# Editing a minibinder against ComFB

This site on the bacterial competence protein ComFB posed a problem of mixed chemistry. Its largely helical surface set valine, leucine and isoleucine side chains among arginines and acidic residues. A binder had to cover the nonpolar groups while leaving the nearby charges either paired or exposed to water, since burying a charge without a partner is costly.

Target sequence: MMRFDSIHNYYETLVVRELIQTFVEDIRDMDEDYLQDIVCIALNMLPSRYVRHDVDMAFFLTTNERIEMDKAVADAVIKAKKHVDEQYDEDDGANRANTF

Starting minibinder, 82 residues: HRYRKKKDADDEDDDEEIAEILRRLLELFDKIREAAEGGSDDADRYIREFDEVVKEAAKSKNPALRLIVRMMKRLVYWMRSN

In silico complex, binder last:
């Protein structure tokens, strides 16, 4: 067992929650790679916020900070899905005339 | 398209059940967070309910549901670390 089991990025919690809430009807049709790509891209768009306990966020965050975090997560999840969808479309349509 | 898998008619009931399982998991997840943040004894009760839904979800072969369940169990563990 690793001594750092409790240390984690709080945004993991927020991203997974947002993903389920936003795409509950669509998740059943996603495969694992597609889902993992969305989560990874969303997390890489967000700052890191490492905590030992999720309850610490309740103590340190104001209402306005929670709102701003929720907005950033919602935006990141939507942008991540759009990015993955565009990537899959490019793979299907290799050699499209999309040159500069 | 990998995300446009077609389903046979026999699978339609399983797909609606998956969405319902996800909704139940999300509701319990939020209740656990609220209870844990408030120091409420209710957190343990909601965690037990969450674990029961996890057992039901484990019967599914749907790979997205299985991944989501795995991720949520980790997140709930982090909520319990008081």
């Amino acid at each position: 067992m690793m001594r750092f089991d409790s240390i984690h990025n709080y945004y993991e919690t927020l991203v997974v929650r947002e993903l389920i809430q936003t795409f509950v009807e669509d998740i059943r049709d996603m495969d694992e790679d597609y889902l993992q790509d969305i989560v990874c891209i969303a997390l890489n768009m967000l700052p890191s916020r490492y905590v030992r306990h999720d309850v610490d966020m309740a103590f340190f965050l104001t209402t306005n900070e929670r709102i701003e975090m929720d907005k950033a997560v919602a935006d990141a999840v939507i942008k991540a899905k759009k990015h993955v969808d565009e990537q899959y479309d490019e793979d299907d349509g290799a050699n499209r005339a999309n040159t500069f | 398209h990998r995300y446009r898998k077609k389903k046979d008619a026999d699978d339609e009931d399983d797909d609606e059940e998956i969405a319902e399982i996800l909704r139940r998991l999300l509701e319990l997840f939020d209740k656990i967070r609220e209870a844990a943040e408030g120091g409420s004894d209710d957190a343990d009760r909601y965690i037990r309910e969450f674990d029961e839904v996890v057992k039901e979800a484990a019967k599914s072969k749907n790979p997205a549901l299985r991944l989501i369940v795995r991720m949520m169990k980790r997140l709930v563990y982090w909520m319990r670390s008081n």

All structures and outcomes here were model predictions, untested by experiment. The starting binder met the target mainly through its first and third helices. Each design was made from, and compared with, the parent sequence, meaning the best one found up to that point.

## Design 1: Y3G

Y3G was predicted to be neutral. Neither the tyrosine nor the glycine at this position in the binder's N-terminal loop held a steady contact with the target, which probably explained why the ring was dispensable. The edit was not kept.

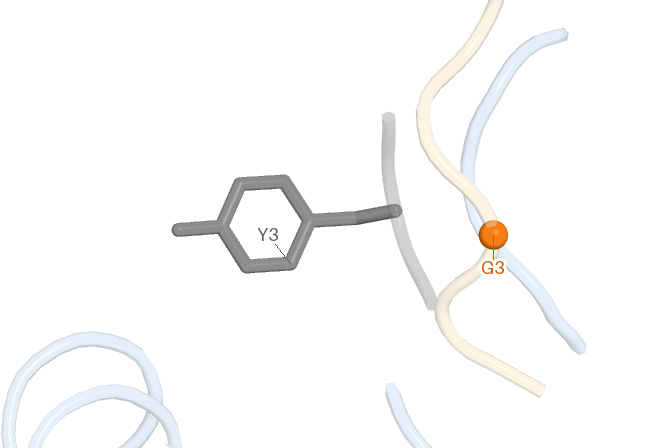
Y3G with the old binder overlaid on the new pose, the old side chain gray and the new residue orange; target residues, blue in close-ups, were too distant to draw. The close-ups each come from a single predicted structure, whose polar contacts are dashed; a bond that most other predictions lack is treated as absent in the text.

## Design 2: F29Y and E37D

Together, F29Y and E37D gave a poorer predicted binder and were dropped. Both lay in helix 1. Binder F29 had rested against target T13, whereas the tyrosine lay against target R17. Binder E37 had touched target V55 and A58 and formed a salt bridge with R66, but aspartate kept only the A58 contact.

Aspartate is one methylene shorter than glutamate and may have been unable to reach the arginine, though the added hydroxyl at position 29 could also have been costly. New contacts from binder Y77 to target D5 and binder R80 to target H53 did not make up the difference.

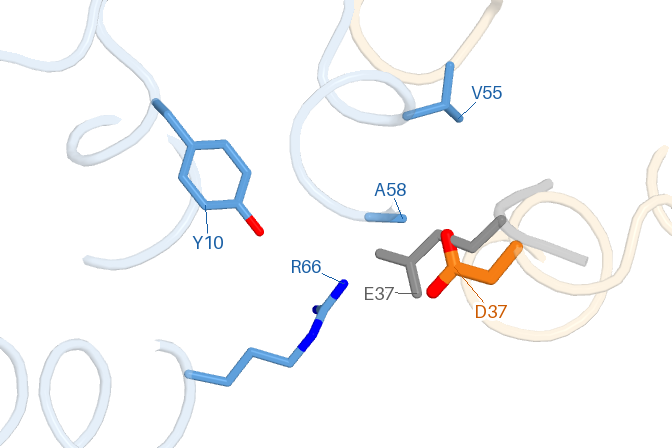
E37D with target Y10, V55, A58 and R66.

## Design 3: Y3G and P63V

Combining Y3G with P63V was predicted to be strongly deleterious, so the parent sequence stood. Binder position 3 again had no steady partner, and V63 touched target E32 as the proline had. Further along helix 3, binder L67 lost target Q36 and binder L75 lost target V16, while binder K7 approached the like-charged target R28.

Because Y3G alone had been neutral, P63V was the likelier cause. Proline restricts the backbone and often suits the start of a helix, so it may have helped set the position of helix 3.

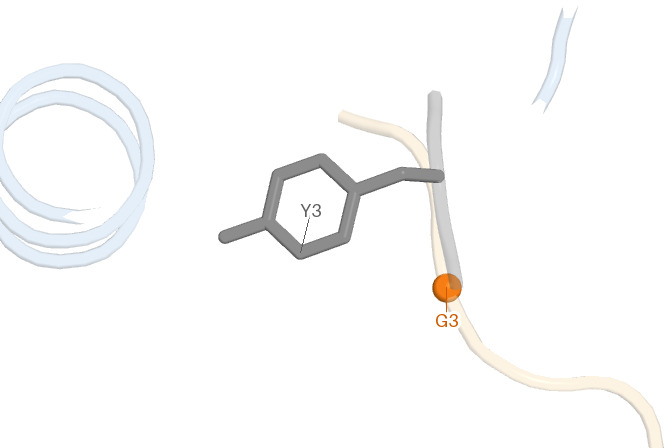
Y3G with the old binder overlaid on the new pose and no target residue near enough to draw.

## Design 4: R2P

R2P left predicted binding about the same and was not retained. The binder's loop arginine had lacked a steady partner, while the proline lay against target Y88. Binder R80 also gained a backbone hydrogen bond to target H53, and binder E16 no longer sat near the like-charged target E25. These apparently favorable changes did not add up to a better design.

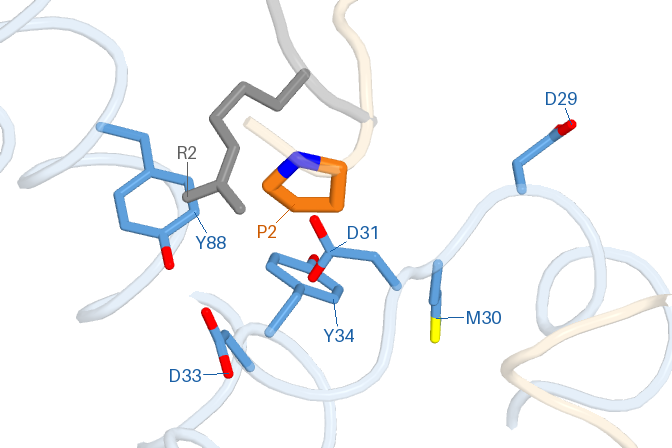
R2P with target D29, M30, D31, D33, Y34 and Y88.

## Design 5: W78R

The helix 3 edit W78R was predicted to be neutral and was set aside. The tryptophan had contacted target S6, H8 and E12 and hydrogen-bonded to the backbone of target D5. Arginine stayed against H8 and formed a salt bridge with E12, so an ion pair may have roughly compensated for the lost ring. Elsewhere, binder E37 gained a hydrogen bond to target Y10, and binder M71 lost touch with target V16.

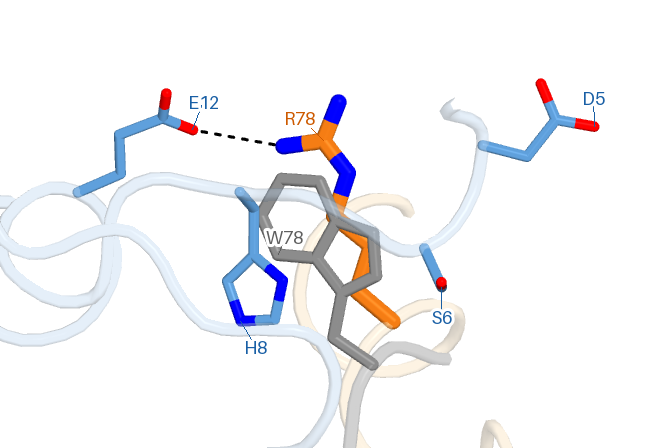
W78R with target D5, S6, H8 and E12.

## Design 6: R4K

With R4K, the design was neither a better nor a poorer predicted binder. The edit preserved a positive charge in the binder's loop, where neither side chain engaged the target steadily. Binder M79 picked up a contact with target D54, but the parent sequence remained unchanged.

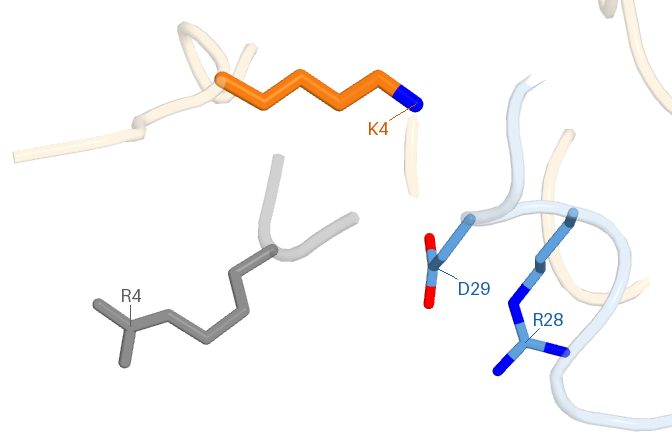
R4K with target R28 and D29, the old binder overlaid on the new pose.

## Design 7: A64G

A64G was predicted to be beneficial. Near the start of helix 3, the alanine had nestled against target I27 and M30. Glycine instead made a backbone-to-backbone hydrogen bond with M30. Binder R70 gained a salt bridge with target E32 and binder M71 reached target V39, while binder P63 left E32.

Glycine usually costs a helix some stability, but removing the methyl group plausibly let the main chains come close enough to bond. This design became the parent sequence.

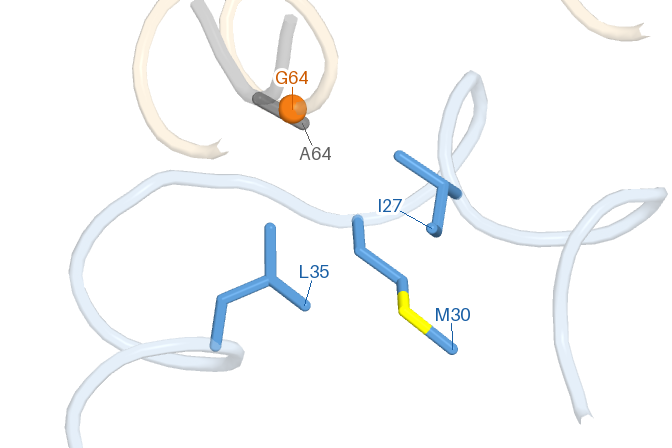
A64G with target I27, M30 and L35.

## Design 8: K6A and L67A

Adding K6A and L67A produced a better predicted binder. Binder position 6, in the loop, had no steady contact before or after. In helix 3, L67 had lain across target E32, L35 and Q36, and alanine retained only E32. Binder I68 and M71 now packed against target L35, although M71 gave up target V39, and binder P63 met target D31.

The smaller side chain may have let its neighbors settle onto the hydrophobic patch. Neither edit was tried alone, however, so the credit belonged to the pair. Both joined A64G in the parent sequence.

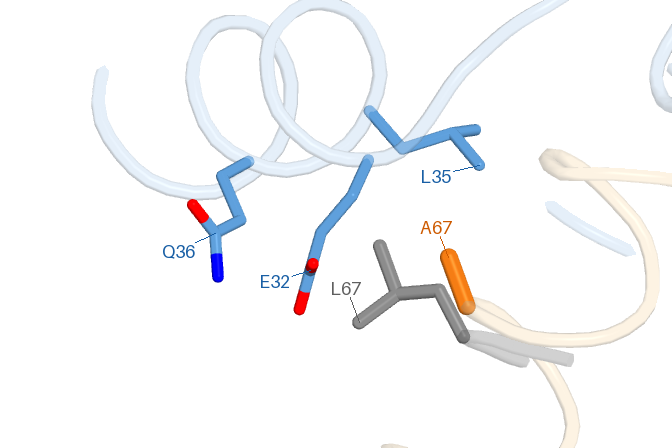
L67A with target E32, L35 and Q36.

## Design 9: K5R

The predicted effect of K5R was neutral. The binder's loop lysine had only grazed target D29, and arginine held no steady contact, so little seemed to be at stake. A hydrogen bond appeared between binder W78 and the backbone of target D5, but the edit was not carried forward.

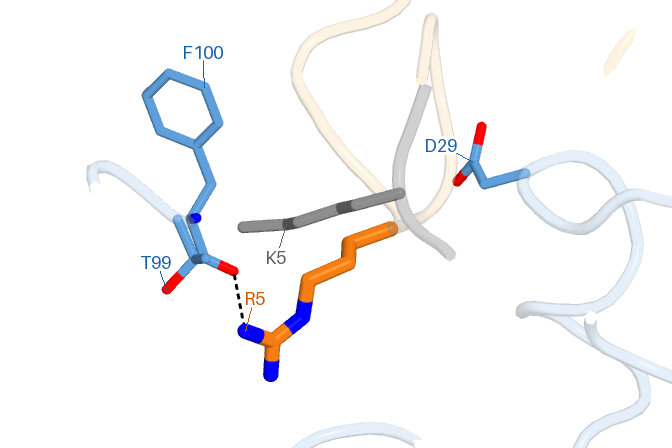
K5R with target D29, T99 and F100.

## Design 10: R2P and Y3G

R2P and Y3G were predicted to be neutral together, as each had been alone in the starting sequence. Binder position 2 had no lasting partner as either residue. Binder Y3 rested on target Y88 in this parent sequence, whereas glycine merely brushed target D31 and Y88. That aromatic contact apparently contributed little, and neither edit was kept.

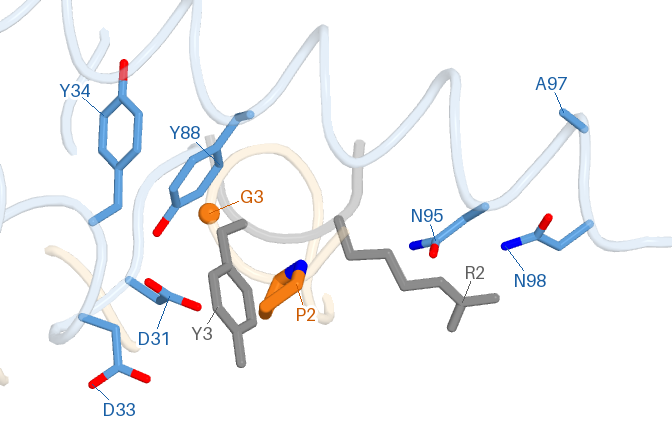
Y3G and R2P with target D31, D33, Y34, Y88, N95, A97 and N98.

## Design 11: L22F and L75K

L22F with L75K made a much poorer predicted binder, and both were discarded. In helix 1, phenylalanine kept the leucine's contacts with target V24 and I27 and added I20. In helix 3, L75 had covered target T13 and V16, but lysine turned to target H8 and E12, forming a hydrogen bond and a salt bridge, respectively.

The binder shifted on the target. Its I18 lost target R28, its R23 lost the salt bridge to target E25, and its E37 exchanged target A58 for D54. A bulky ring, a charge in place of nonpolar packing, or both may have displaced the helices.

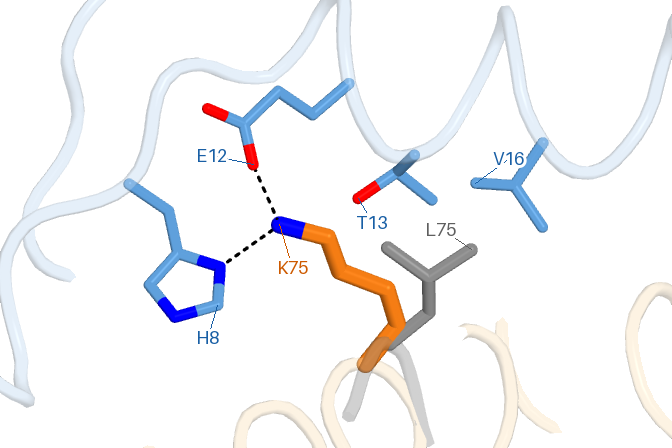
L75K with target H8, E12, T13 and V16.

## Design 12: A19E and Y77E

The pair A19E and Y77E was predicted to be neutral and was not adopted. In helix 1, A19 had only skimmed target V24, E25 and R28. Glutamate formed a salt bridge with R28 but also pressed against the negative E25, so attraction and repulsion may have cancelled. In helix 3, Y77 had made marginal contact with target F4, and its replacement found no steady partner.

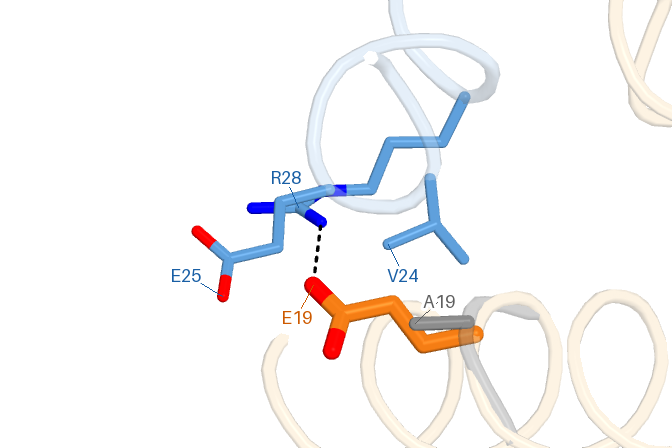
A19E with target V24, E25 and R28.

## Design 13: D15S and D30P

D15S and D30P, both in helix 1, were together predicted to be strongly deleterious. Binder D15 had formed a salt bridge with target R28, and serine kept the contact without the charge pairing. Binder D30 had paired with target R17, whereas proline had no steady contact.

Proline also lacks the amide hydrogen needed within a helix. Lost salt bridges and a disturbed helix were thus both plausible causes, and this design could not separate them. The parent sequence was retained.

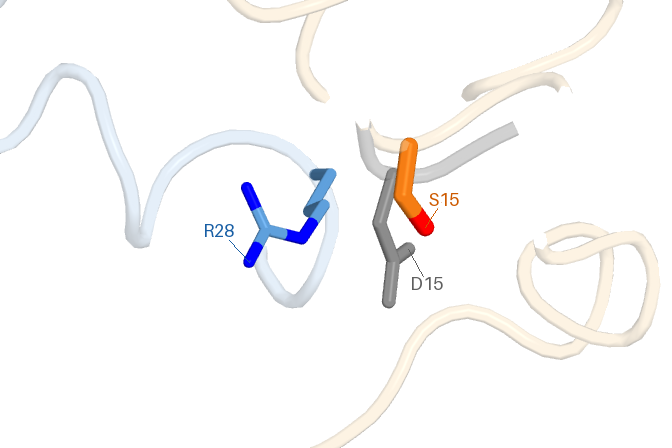
D15S with target R28.

## Design 14: I68F and M71L

A far poorer predicted binder resulted from I68F and M71L, and neither helix 3 edit was kept. Binder I68 had fitted against target I20, I27 and L35, and phenylalanine touched these along with L19 and M30. Binder M71 had spanned target V16, L35 and Q36, but leucine held none of them.

The ring may have crowded the patch, or branched leucine may have lacked the reach of flexible methionine. In either case, preserving hydrophobicity was not enough.

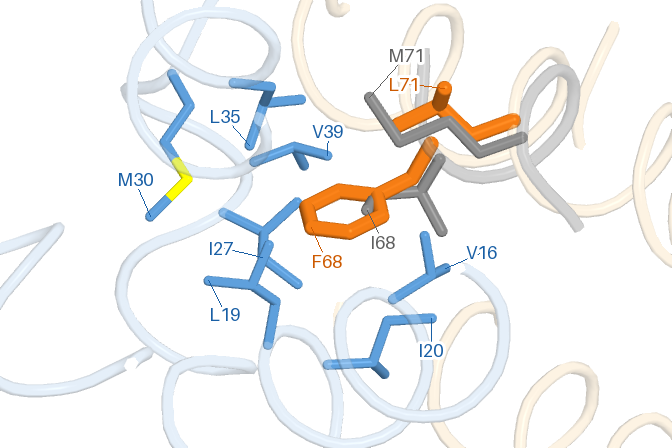
I68F and M71L with target V16, L19, I20, I27, M30, L35 and V39.

## Design 15: I18E

I18E was predicted to be strongly deleterious and was rejected. The helix 1 isoleucine had leaned on target R28, and glutamate kept that contact while adding a salt bridge. However, binder N62 lost its hydrogen bond to the R28 backbone, and packing was lost between binder L22 and target I27 and between binder D30 and target R17.

Arginine has a nonpolar stem as well as a charged tip. Isoleucine may have suited that stem and supported the surrounding fit, while a carboxylate would have been costly to shield from water.

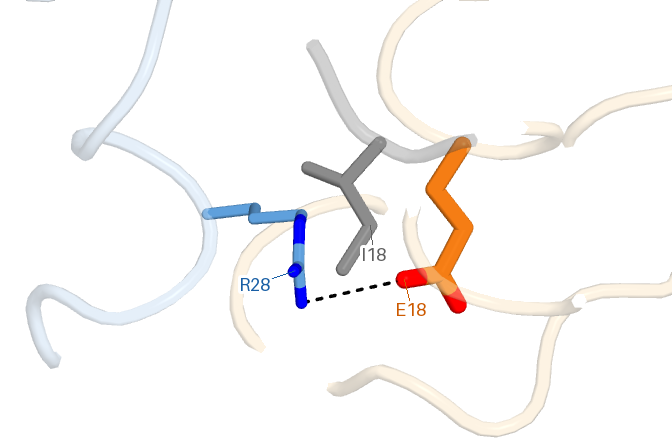
I18E with target R28.

## Design 16: W78R

On the current parent sequence, W78R was again predicted to be neutral and was not kept. Tryptophan had lain against target H8 and E12, and arginine preserved the H8 contact while pairing with E12. Binder M79 lost target D54. This helix 3 position appeared to accept aromatic packing and an ion pair about equally.

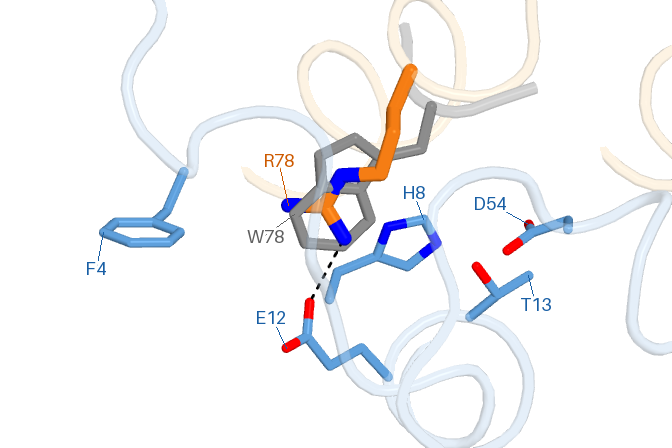
W78R with target F4, H8, E12, T13 and D54.

## The final design: K6A, A64G and L67A

Design 8 was the best overall. It was a far better predicted binder than the starting sequence, and its interface was modelled with confidence.

Final sequence: HRYRKAKDADDEDDDEEIAEILRRLLELFDKIREAAEGGSDDADRYIREFDEVVKEAAKSKNPGLRAIVRMMKRLVYWMRSN

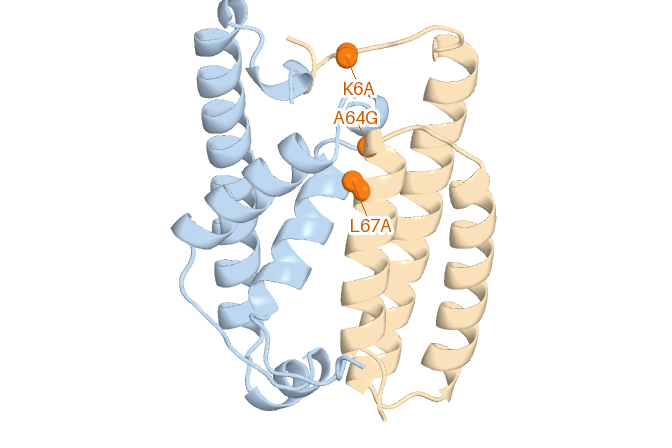
The whole final complex, with the target pale blue, the binder pale orange and the side chains that differ from the start as orange spheres.

## What this target wanted from a binder

The predictions favored a closely fitted, mostly aliphatic center. Binder L22, L26, I68, M71, M72 and L75 covered the target surface around V16, I20, V24, I27 and L35. Near the start of helix 3, the favored arrangement was proline at 63, glycine at 64 for backbone bonding to target M30, and alanine at 67, the last tested only alongside K6A.

Around this center, the best design paired binder D15, D30 and E37 with target R28, R17 and R66, and binder R23 and R70 with target E25 and E32. Binder position 18 favored nonpolar isoleucine over glutamate despite facing an arginine, and position 78 accepted tryptophan or arginine. Edits confined to the N-terminal loop made little difference.

The predictions argued against glutamate at binder position 18 and, probably, valine at 63. From paired edits, they also cautioned against larger rings or a charge in the center, leucine at 71, proline within helix 1, and shortening or removing the salt-bridging acids. They favored preserving the fit of both helices over gaining a local contact at its expense.